A nanobody against bacterial thioredoxin, side chain by side chain

The starting design was a nanobody (VHH) that sat against a bacterial thioredoxin mainly through its CDR3 loop, with framework residues alongside. All structures and effects described here were computed, with the modelled interface as the basis for comparison, and none was measured.

Target sequence: MSNDAIELTTDNFEAEVLESDLPVVVDFWAEWCGPCKALSPLVDELAAEYDGQVKVGKVDIDSNTHLANEHRIQAVPTLIFFHKGHVLRRLTGNVSRSQLEEMFEQLVEVAEEDEA

Starting nanobody: QVQLVESGGGLVQTGDSLRLSCAASGRTSSIDVMGWFRQAPGKERELVAAIVVSDGTTYYADFAKGRFTISRDNAKNMLYLRMSSLKPEDTAVYYCAARVLRTYGGAVYLTDYWGQGTQVTVSS

The predicted pose of the binder on its target:
Amino acid sequence: MSNDAIELTTDNFEAEVLESDLPVVVDFWAEWCGPCKALSPLVDELAAEYDGQVKVGKVDIDSNTHLANEHRIQAVPTLIFFHKGHVLRRLTGNVSRSQLEEMFEQLVEVAEEDEA
Amino acid sequence: QVQLVESGGGLVQTGDSLRLSCAASGRTSSIDVMGWFRQAPGKERELVAAIVVSDGTTYYADFAKGRFTISRDNAKNMLYLRMSSLKPEDTAVYYCAARVLRTYGGAVYLTDYWGQGTQVTVSS
Repeated sequence: MSNDAIELTTDNFEAEVLESDLPVVVDFWAEWCGPCKALSPLVDELAAEYDGQVKVGKVDIDSNTHLANEHRIQAVPTLIFFHKGHVLRRLTGNVSRSQLEEMFEQLVEVAEEDEA
Repeated sequence: QVQLVESGGGLVQTGDSLRLSCAASGRTSSIDVMGWFRQAPGKERELVAAIVVSDGTTYYADFAKGRFTISRDNAKNMLYLRMSSLKPEDTAVYYCAARVLRTYGGAVYLTDYWGQGTQVTVSS
């Protein structure tokens, strides 16, 4: 279990995601969503593996309805990948470990290119 | 194709109890989750409680635990919210919601149907 995944809400989203120095992966989920619970351990593993390189946060869509609406969340799980406040990619539904690993690596690469 | 009508709101005093009701009609056999949301002035709509139609599993927001009880009467297609120990902070429009879920491609897609809302005002 990663200690680095943060609870994201309408109140902290701007600071934690949009203004982050690191690329951010946001996991939109709900209590009634079985596939979300199946995905969560994988997300947690990657959050720990990429600690210091990628920030990971989670949004409960039923407790943060405005935030979910702003990002047009119509299905869960949905992962949104941010860098410098911009959406780079969205993944909804079936996400294999290799797909998710590839996306985390691409975030790291994009962040490293910007430092050059 | 689902219609929802709330009732039971009103003006009450701190510490009172109130029961909200919601009648569902239309294509009710497709409903997977029913719930109550609320919206206070200047705040976003938030979940209060939900119940899974198939097995009766309930979920509550933290502020509702211990004070509010969601229940459903299957035969009448009625959803209830029993609210006790009411506080001024509970003042809001309360909405009944019905949620139809479709699983596709490993994702759960949702369509929500909403009632018109019923006002609950809790005075000191």

Numbering runs sequentially along each chain, without an antibody scheme. In CDR3, Arg99, Leu101, Val108 and Leu110 gathered around the target's Trp32, while the loop's backbone hydrogen-bonded to the backbone of target Gln74, Val76 and Asn94. Tyr59 of CDR2 rested on target Glu31, and framework residues Phe37, Glu44, Arg45 and Leu47 met target Thr10 and the stretch from Asp62 to His66. Each variant was made from, and compared with, the best design so far, called the incumbent.

1. Two CDR3 swaps came together, Gly105 to Lys and Leu110 to Tyr. Gly105 had a backbone hydrogen bond to target Asn94, and Leu110 had one to target Gln74 while leaning on Trp32. The pair was predicted to impair binding severely. No reliable pose emerged, and the damage could not be assigned to either swap.

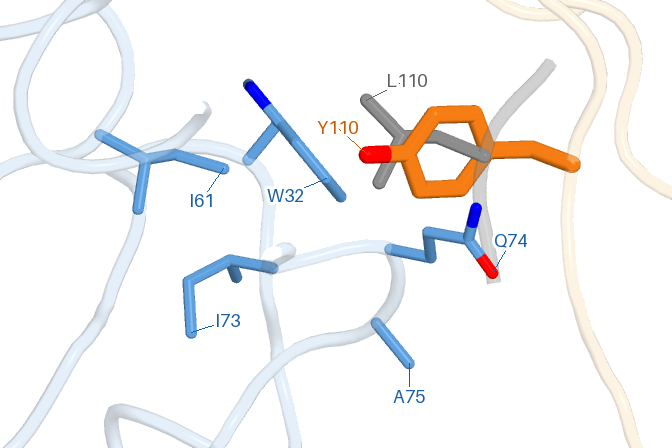
Leu110 to Tyr, with the variant laid onto the earlier pose, showing the old side chain in gray, the new one in orange and target Trp32, Ile61, Ile73, Gln74 and Ala75 in blue. Only one of the repeated predictions is pictured each time, with dashes for its possible hydrogen bonds; the text counts only contacts that most of the models share.

2. Leu101, which lay against target Trp32, was changed to Ile. Predicted binding was greatly impaired, and the nanobody could not be placed with confidence. Ile has the same volume but branches closer to the backbone, so shape may have mattered as much as hydrophobicity.

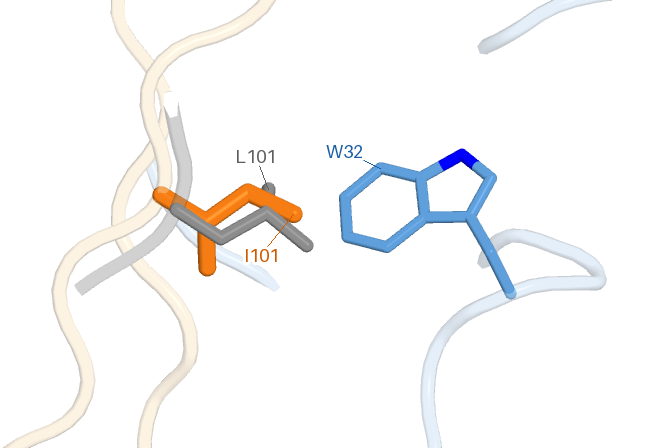
Leu101 to Ile, beside target Trp32.

3. The same neighbor of target Trp32 took a ring in the swap Leu101 to Phe. This was predicted to impair binding. Phe still touched Trp32, so no lost contact explained it; perhaps the flat, larger side chain fitted less snugly.

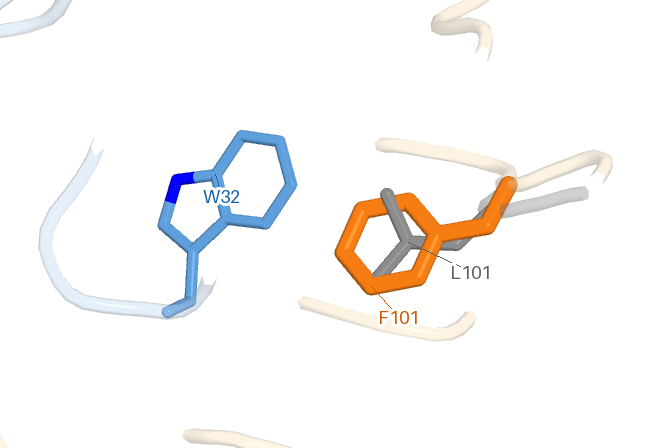
Leu101 to Phe, beside target Trp32.

4. Ala107 to Met lengthened a small CDR3 side chain that rested on Thr92, in a target strand. The prediction was a large impairment of binding, with no dependable pose. There was probably too little room for Met where the loop ran close to the target.

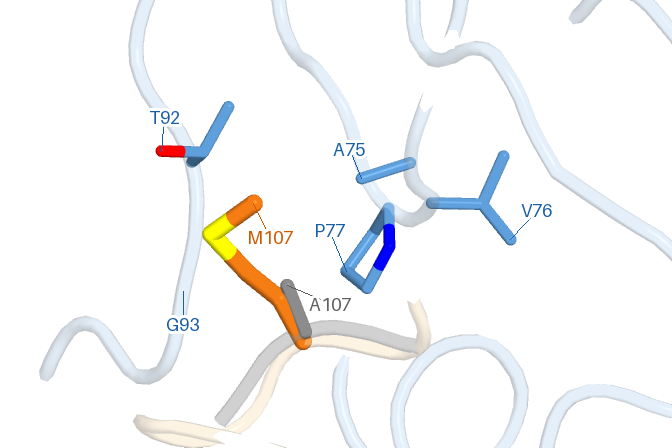
Ala107 to Met, among target Ala75, Val76, Pro77, Thr92 and Gly93.

5. Arg99 to Leu replaced a residue that both lay against target Trp32 and formed a salt bridge with target Asp62. Binding was predicted to be badly impaired, and the pose became uncertain. Leu is shorter and has no polar tip, so it presumably left the carboxylate without this partner.

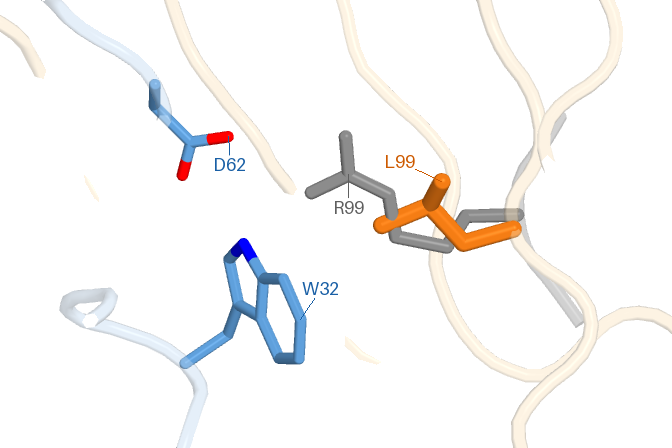
Arg99 to Leu, with target Trp32 and Asp62.

6. Tyr109, the CDR3 residue covering target Ala75, became Arg. The swap was predicted to impair binding. Arg only grazed target Gln74 and Ala75, suggesting that a flexible, charged chain covered this small nonpolar spot less well than a ring.

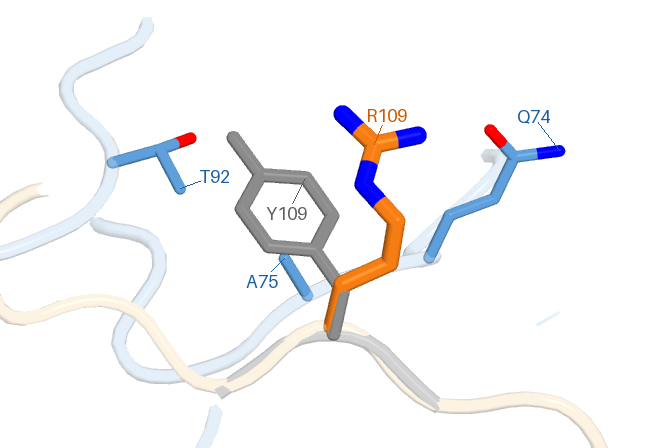
Tyr109 to Arg, near target Gln74, Ala75 and Thr92.

7. Arg99 to Tyr put a neutral aromatic in place of the charged residue spanning target Trp32 and Asp62. It was predicted to improve binding, and the variant became the incumbent. Tyr stayed against Trp32 and hydrogen-bonded to Asp62. Val33 of CDR1 also gained contact with Trp32, while framework Glu44 lost its contact with target Asn64 and its bond to the Thr65 backbone. Apparently a hydroxyl could serve Asp62, provided the side chain reached it.

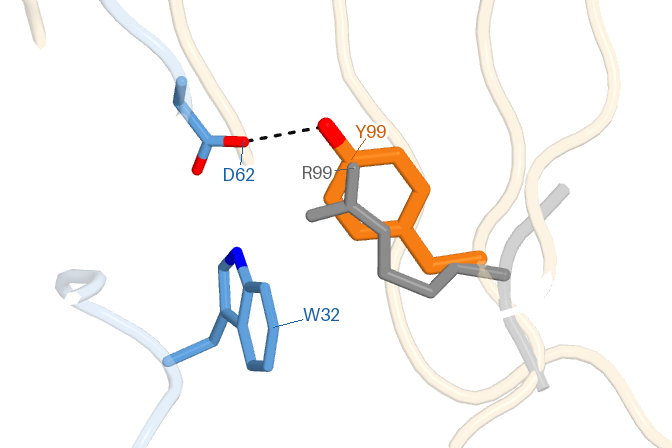
Arg99 to Tyr, with target Trp32 and Asp62.

8. Gly105 to Tyr added a large side chain to the residue bonded through its backbone to target Asn94. Predicted binding was essentially unchanged, and the swap was not kept. The bond persisted and the ring found no partner, so the side chain probably pointed away from the target.

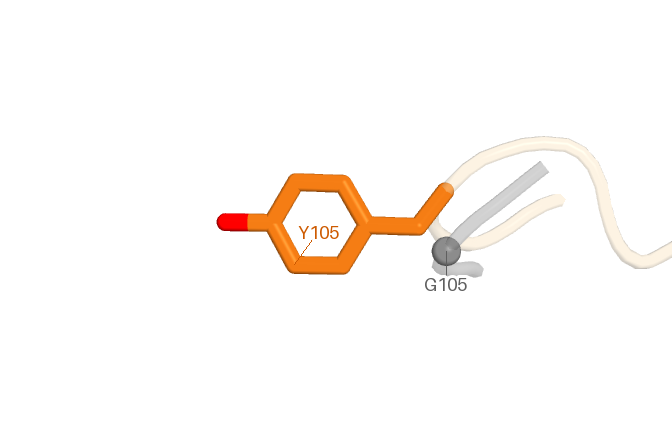
Gly105 to Tyr, with no target residue close enough to be drawn.

9. Ala107, which in this incumbent lightly brushed target Ala75, Val76, Pro77, Thr92 and Gly93, was swapped for Arg. A severe impairment of binding was predicted, without a trustworthy pose. Both Met and Arg had now been rejected here, which pointed to size as the shared problem.

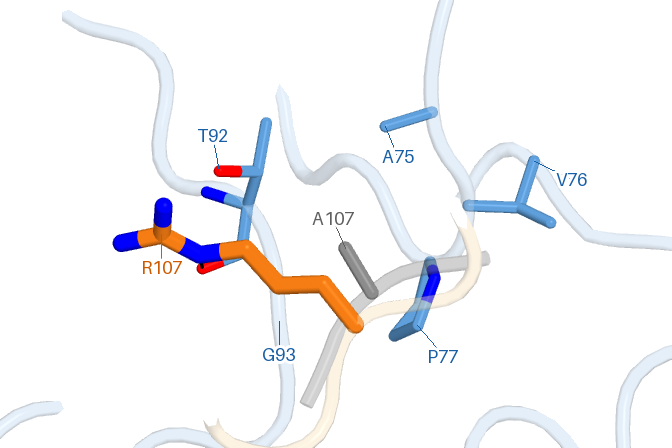
Ala107 to Arg, among target Ala75, Val76, Pro77, Thr92 and Gly93.

10. Thr111 to His changed a CDR3 residue with no consistent target contact. It made no appreciable difference to predicted binding, and Thr stayed. His made no lasting contact either, as expected for a position outside the interface.

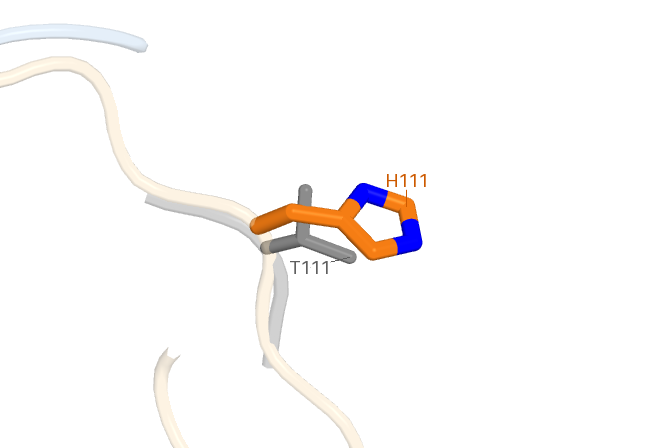
Thr111 to His, with no target residue near enough to show.

11. Gly105 to Ser was combined with Leu110 to Phe. The old residues had backbone bonds to target Asn94 and Gln74 respectively, and Leu110 also touched target Trp32. Together the swaps were predicted to improve binding, and both passed into the new incumbent. The backbone bonds survived, and Phe110 spread across target Trp32, Ile61, Ile73, Gln74 and Ala75. Fuller coverage of this largely hydrophobic patch was a plausible reason, although neither swap was tested alone.

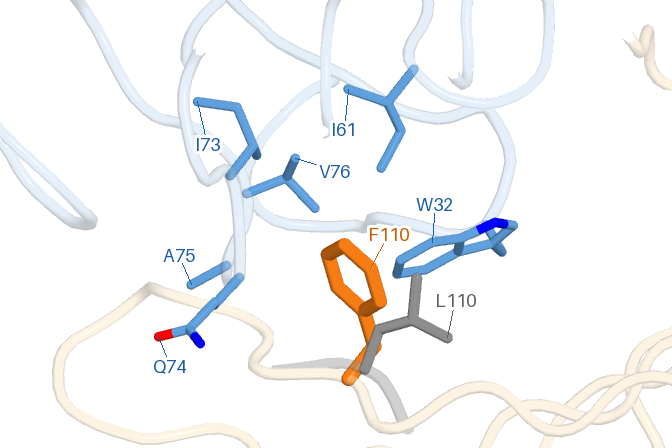
Leu110 to Phe, with target Trp32, Ile61, Ile73, Gln74, Ala75 and Val76.

12. Gly106 to Pro stiffened CDR3 at a residue that only skimmed target Pro35, Val76, Pro77, Gly93 and Asn94. This was predicted to impair binding greatly. Pro pressed against Gly93 and Asn94 and made a backbone bond to Asn94, but the nanobody's Ser105 lost its own. The ring may have distorted a turn that relied on glycine's flexibility.

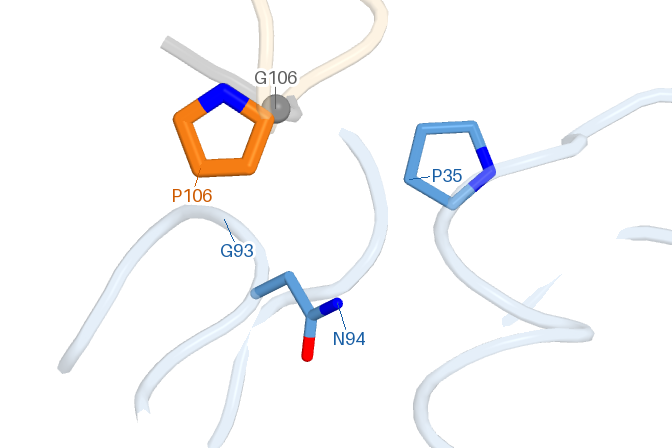
Gly106 to Pro, near target Pro35, Gly93 and Asn94.

13. Leu101 to Ile was paired with Phe110 to Tyr. Both old residues touched target Trp32, and Phe110 also covered Ile61 and Ile73 through Ala75. Binding was predicted to be impaired. Ile101 still met Trp32, while Tyr110 traded its packing on target Ile73 for a hydrogen bond to that residue's backbone. Ile101 had already fared poorly alone, so the hydroxyl's own effect remained unclear.

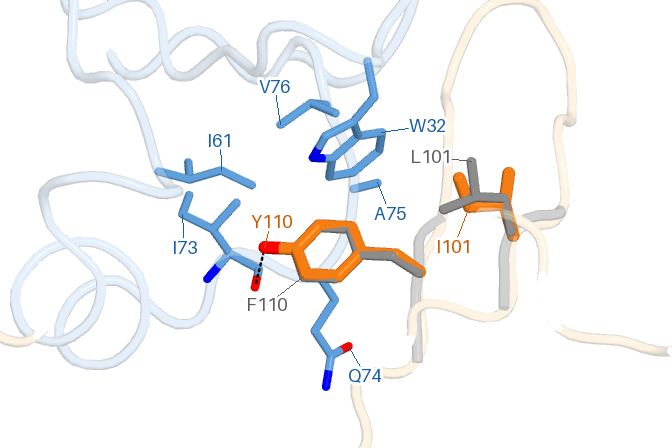
Phe110 to Tyr and Leu101 to Ile, with target Trp32, Ile61 and Ile73 through Val76.

14. Leu101 to Gln offered target Trp32 a polar neighbor in place of an aliphatic one. The predicted result was a large impairment of binding. Gln still touched Trp32, and the nanobody's Tyr109 and Phe110 even gained contacts with target Thr92 and Val76 respectively. The contacts did not explain the loss, but with Ile and Phe also disfavored, the site seemed to need both the shape and the nonpolar character of Leu.

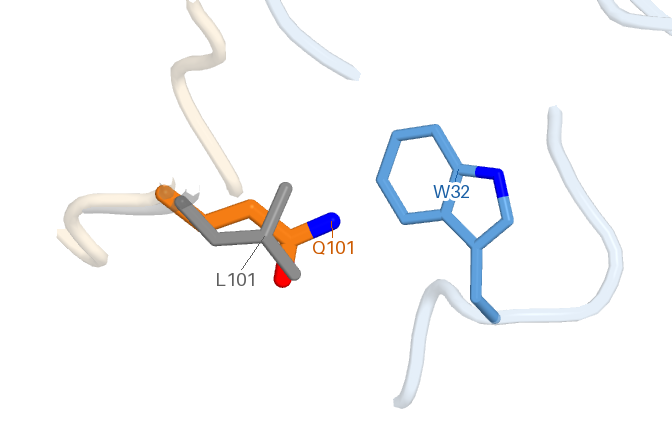
Leu101 to Gln, beside target Trp32.

15. Tyr99 to Asn shortened the side chain that lay on target Trp32 and hydrogen-bonded to Asp62. It was predicted to impair binding heavily. The pose shifted, and Asn held no consistent target contact. Polarity without reach was apparently insufficient.

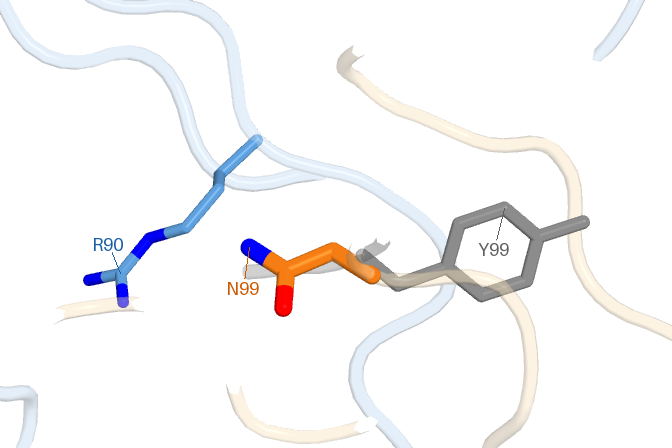
Tyr99 to Asn, with the old binder laid onto the new pose and target Arg90 drawn.

16. Tyr99 to Arg restored the original partner of target Trp32 and Asp62. Predicted binding stayed about level, so Tyr was retained. Arg touched Trp32 and remade the salt bridge; the nanobody's Tyr59 gained a hydrogen bond to target Lys37, and its Val33 left Trp32. The earlier advantage of Tyr over Arg may thus have depended on the rest of the loop.

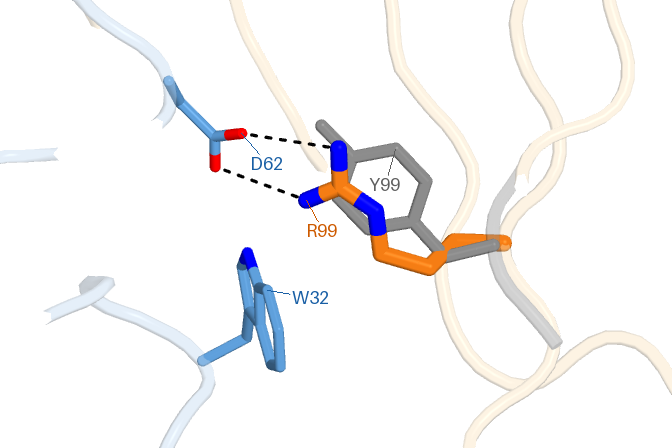
Tyr99 to Arg, with target Trp32 and Asp62.

17. Tyr59 to Lys came with Ser105 to Lys. Tyr59 had rested on target Glu31, and Ser105 held the backbone bond to target Asn94. The pair left predicted binding much as it was and was not carried forward. Lys59 formed a salt bridge with target Asp60 and Lys105 kept the backbone bond, while framework Glu44 lost its hydrogen bond to target Thr10. Gains and losses may have cancelled.

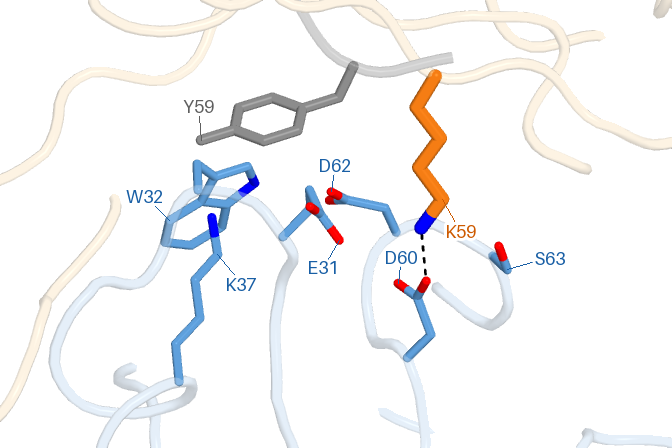
Tyr59 to Lys, near target Glu31, Trp32, Lys37, Asp60, Asp62 and Ser63.

18. Tyr99 to Lys exchanged the ring on target Trp32, and its hydroxyl bonded to Asp62, for a flexible amine-tipped chain. This was predicted to improve binding, and the variant took over as incumbent. Lys lay along Trp32 and formed a salt bridge with Asp62. Arg had made the same contacts without a gain, so the slimmer tip of Lys may simply have fitted better.

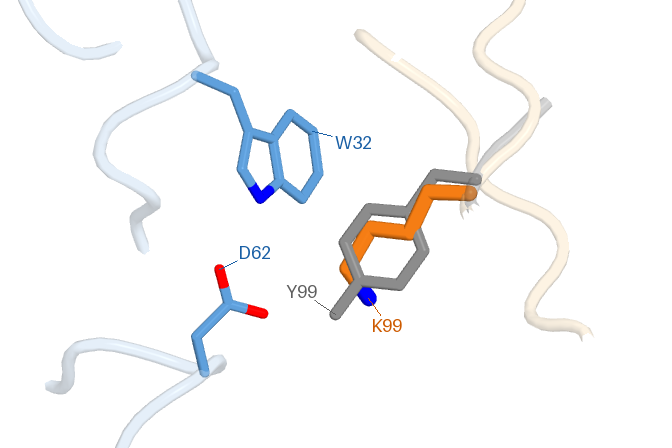
Tyr99 to Lys, with target Trp32 and Asp62.

The best design overall carried Arg99 to Lys, Gly105 to Ser and Leu110 to Phe. It had a confidently modelled interface and was predicted to bind far better than the start.

Final nanobody: QVQLVESGGGLVQTGDSLRLSCAASGRTSSIDVMGWFRQAPGKERELVAAIVVSDGTTYYADFAKGRFTISRDNAKNMLYLRMSSLKPEDTAVYYCAAKVLRTYSGAVYFTDYWGQGTQVTVSS

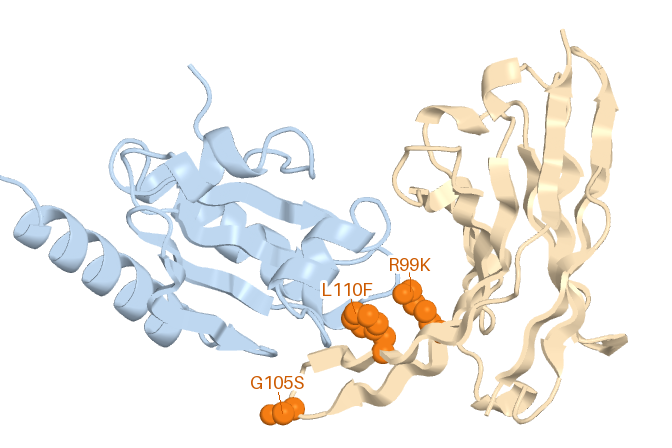
The final complex, with the target in pale blue, the nanobody in pale orange and the side chains at 99, 105 and 110 as orange spheres.

On this target, the predictions favored enclosing Trp32, here with the nanobody's Val33, Lys99, Leu101, Val108 and Phe110. Nanobody position 99 needed a long side chain with a polar tip able to reach target Asp62, preferably Lys. Position 101 favored Leu, and 109 favored Tyr over Arg against target Ala75. Phe at 110, adopted together with Ser105, covered the patch around target Ile61 and Ile73. Backbone bonds from nanobody residues 105, 108 and 110 to target Asn94, Val76 and Gln74 anchored the loop, while the side chains at 105 and 111 appeared tolerant of change. The predictions argued against Leu or Asn at 99, Ile, Phe or Gln at 101, Pro at 106, and long side chains in place of Ala107.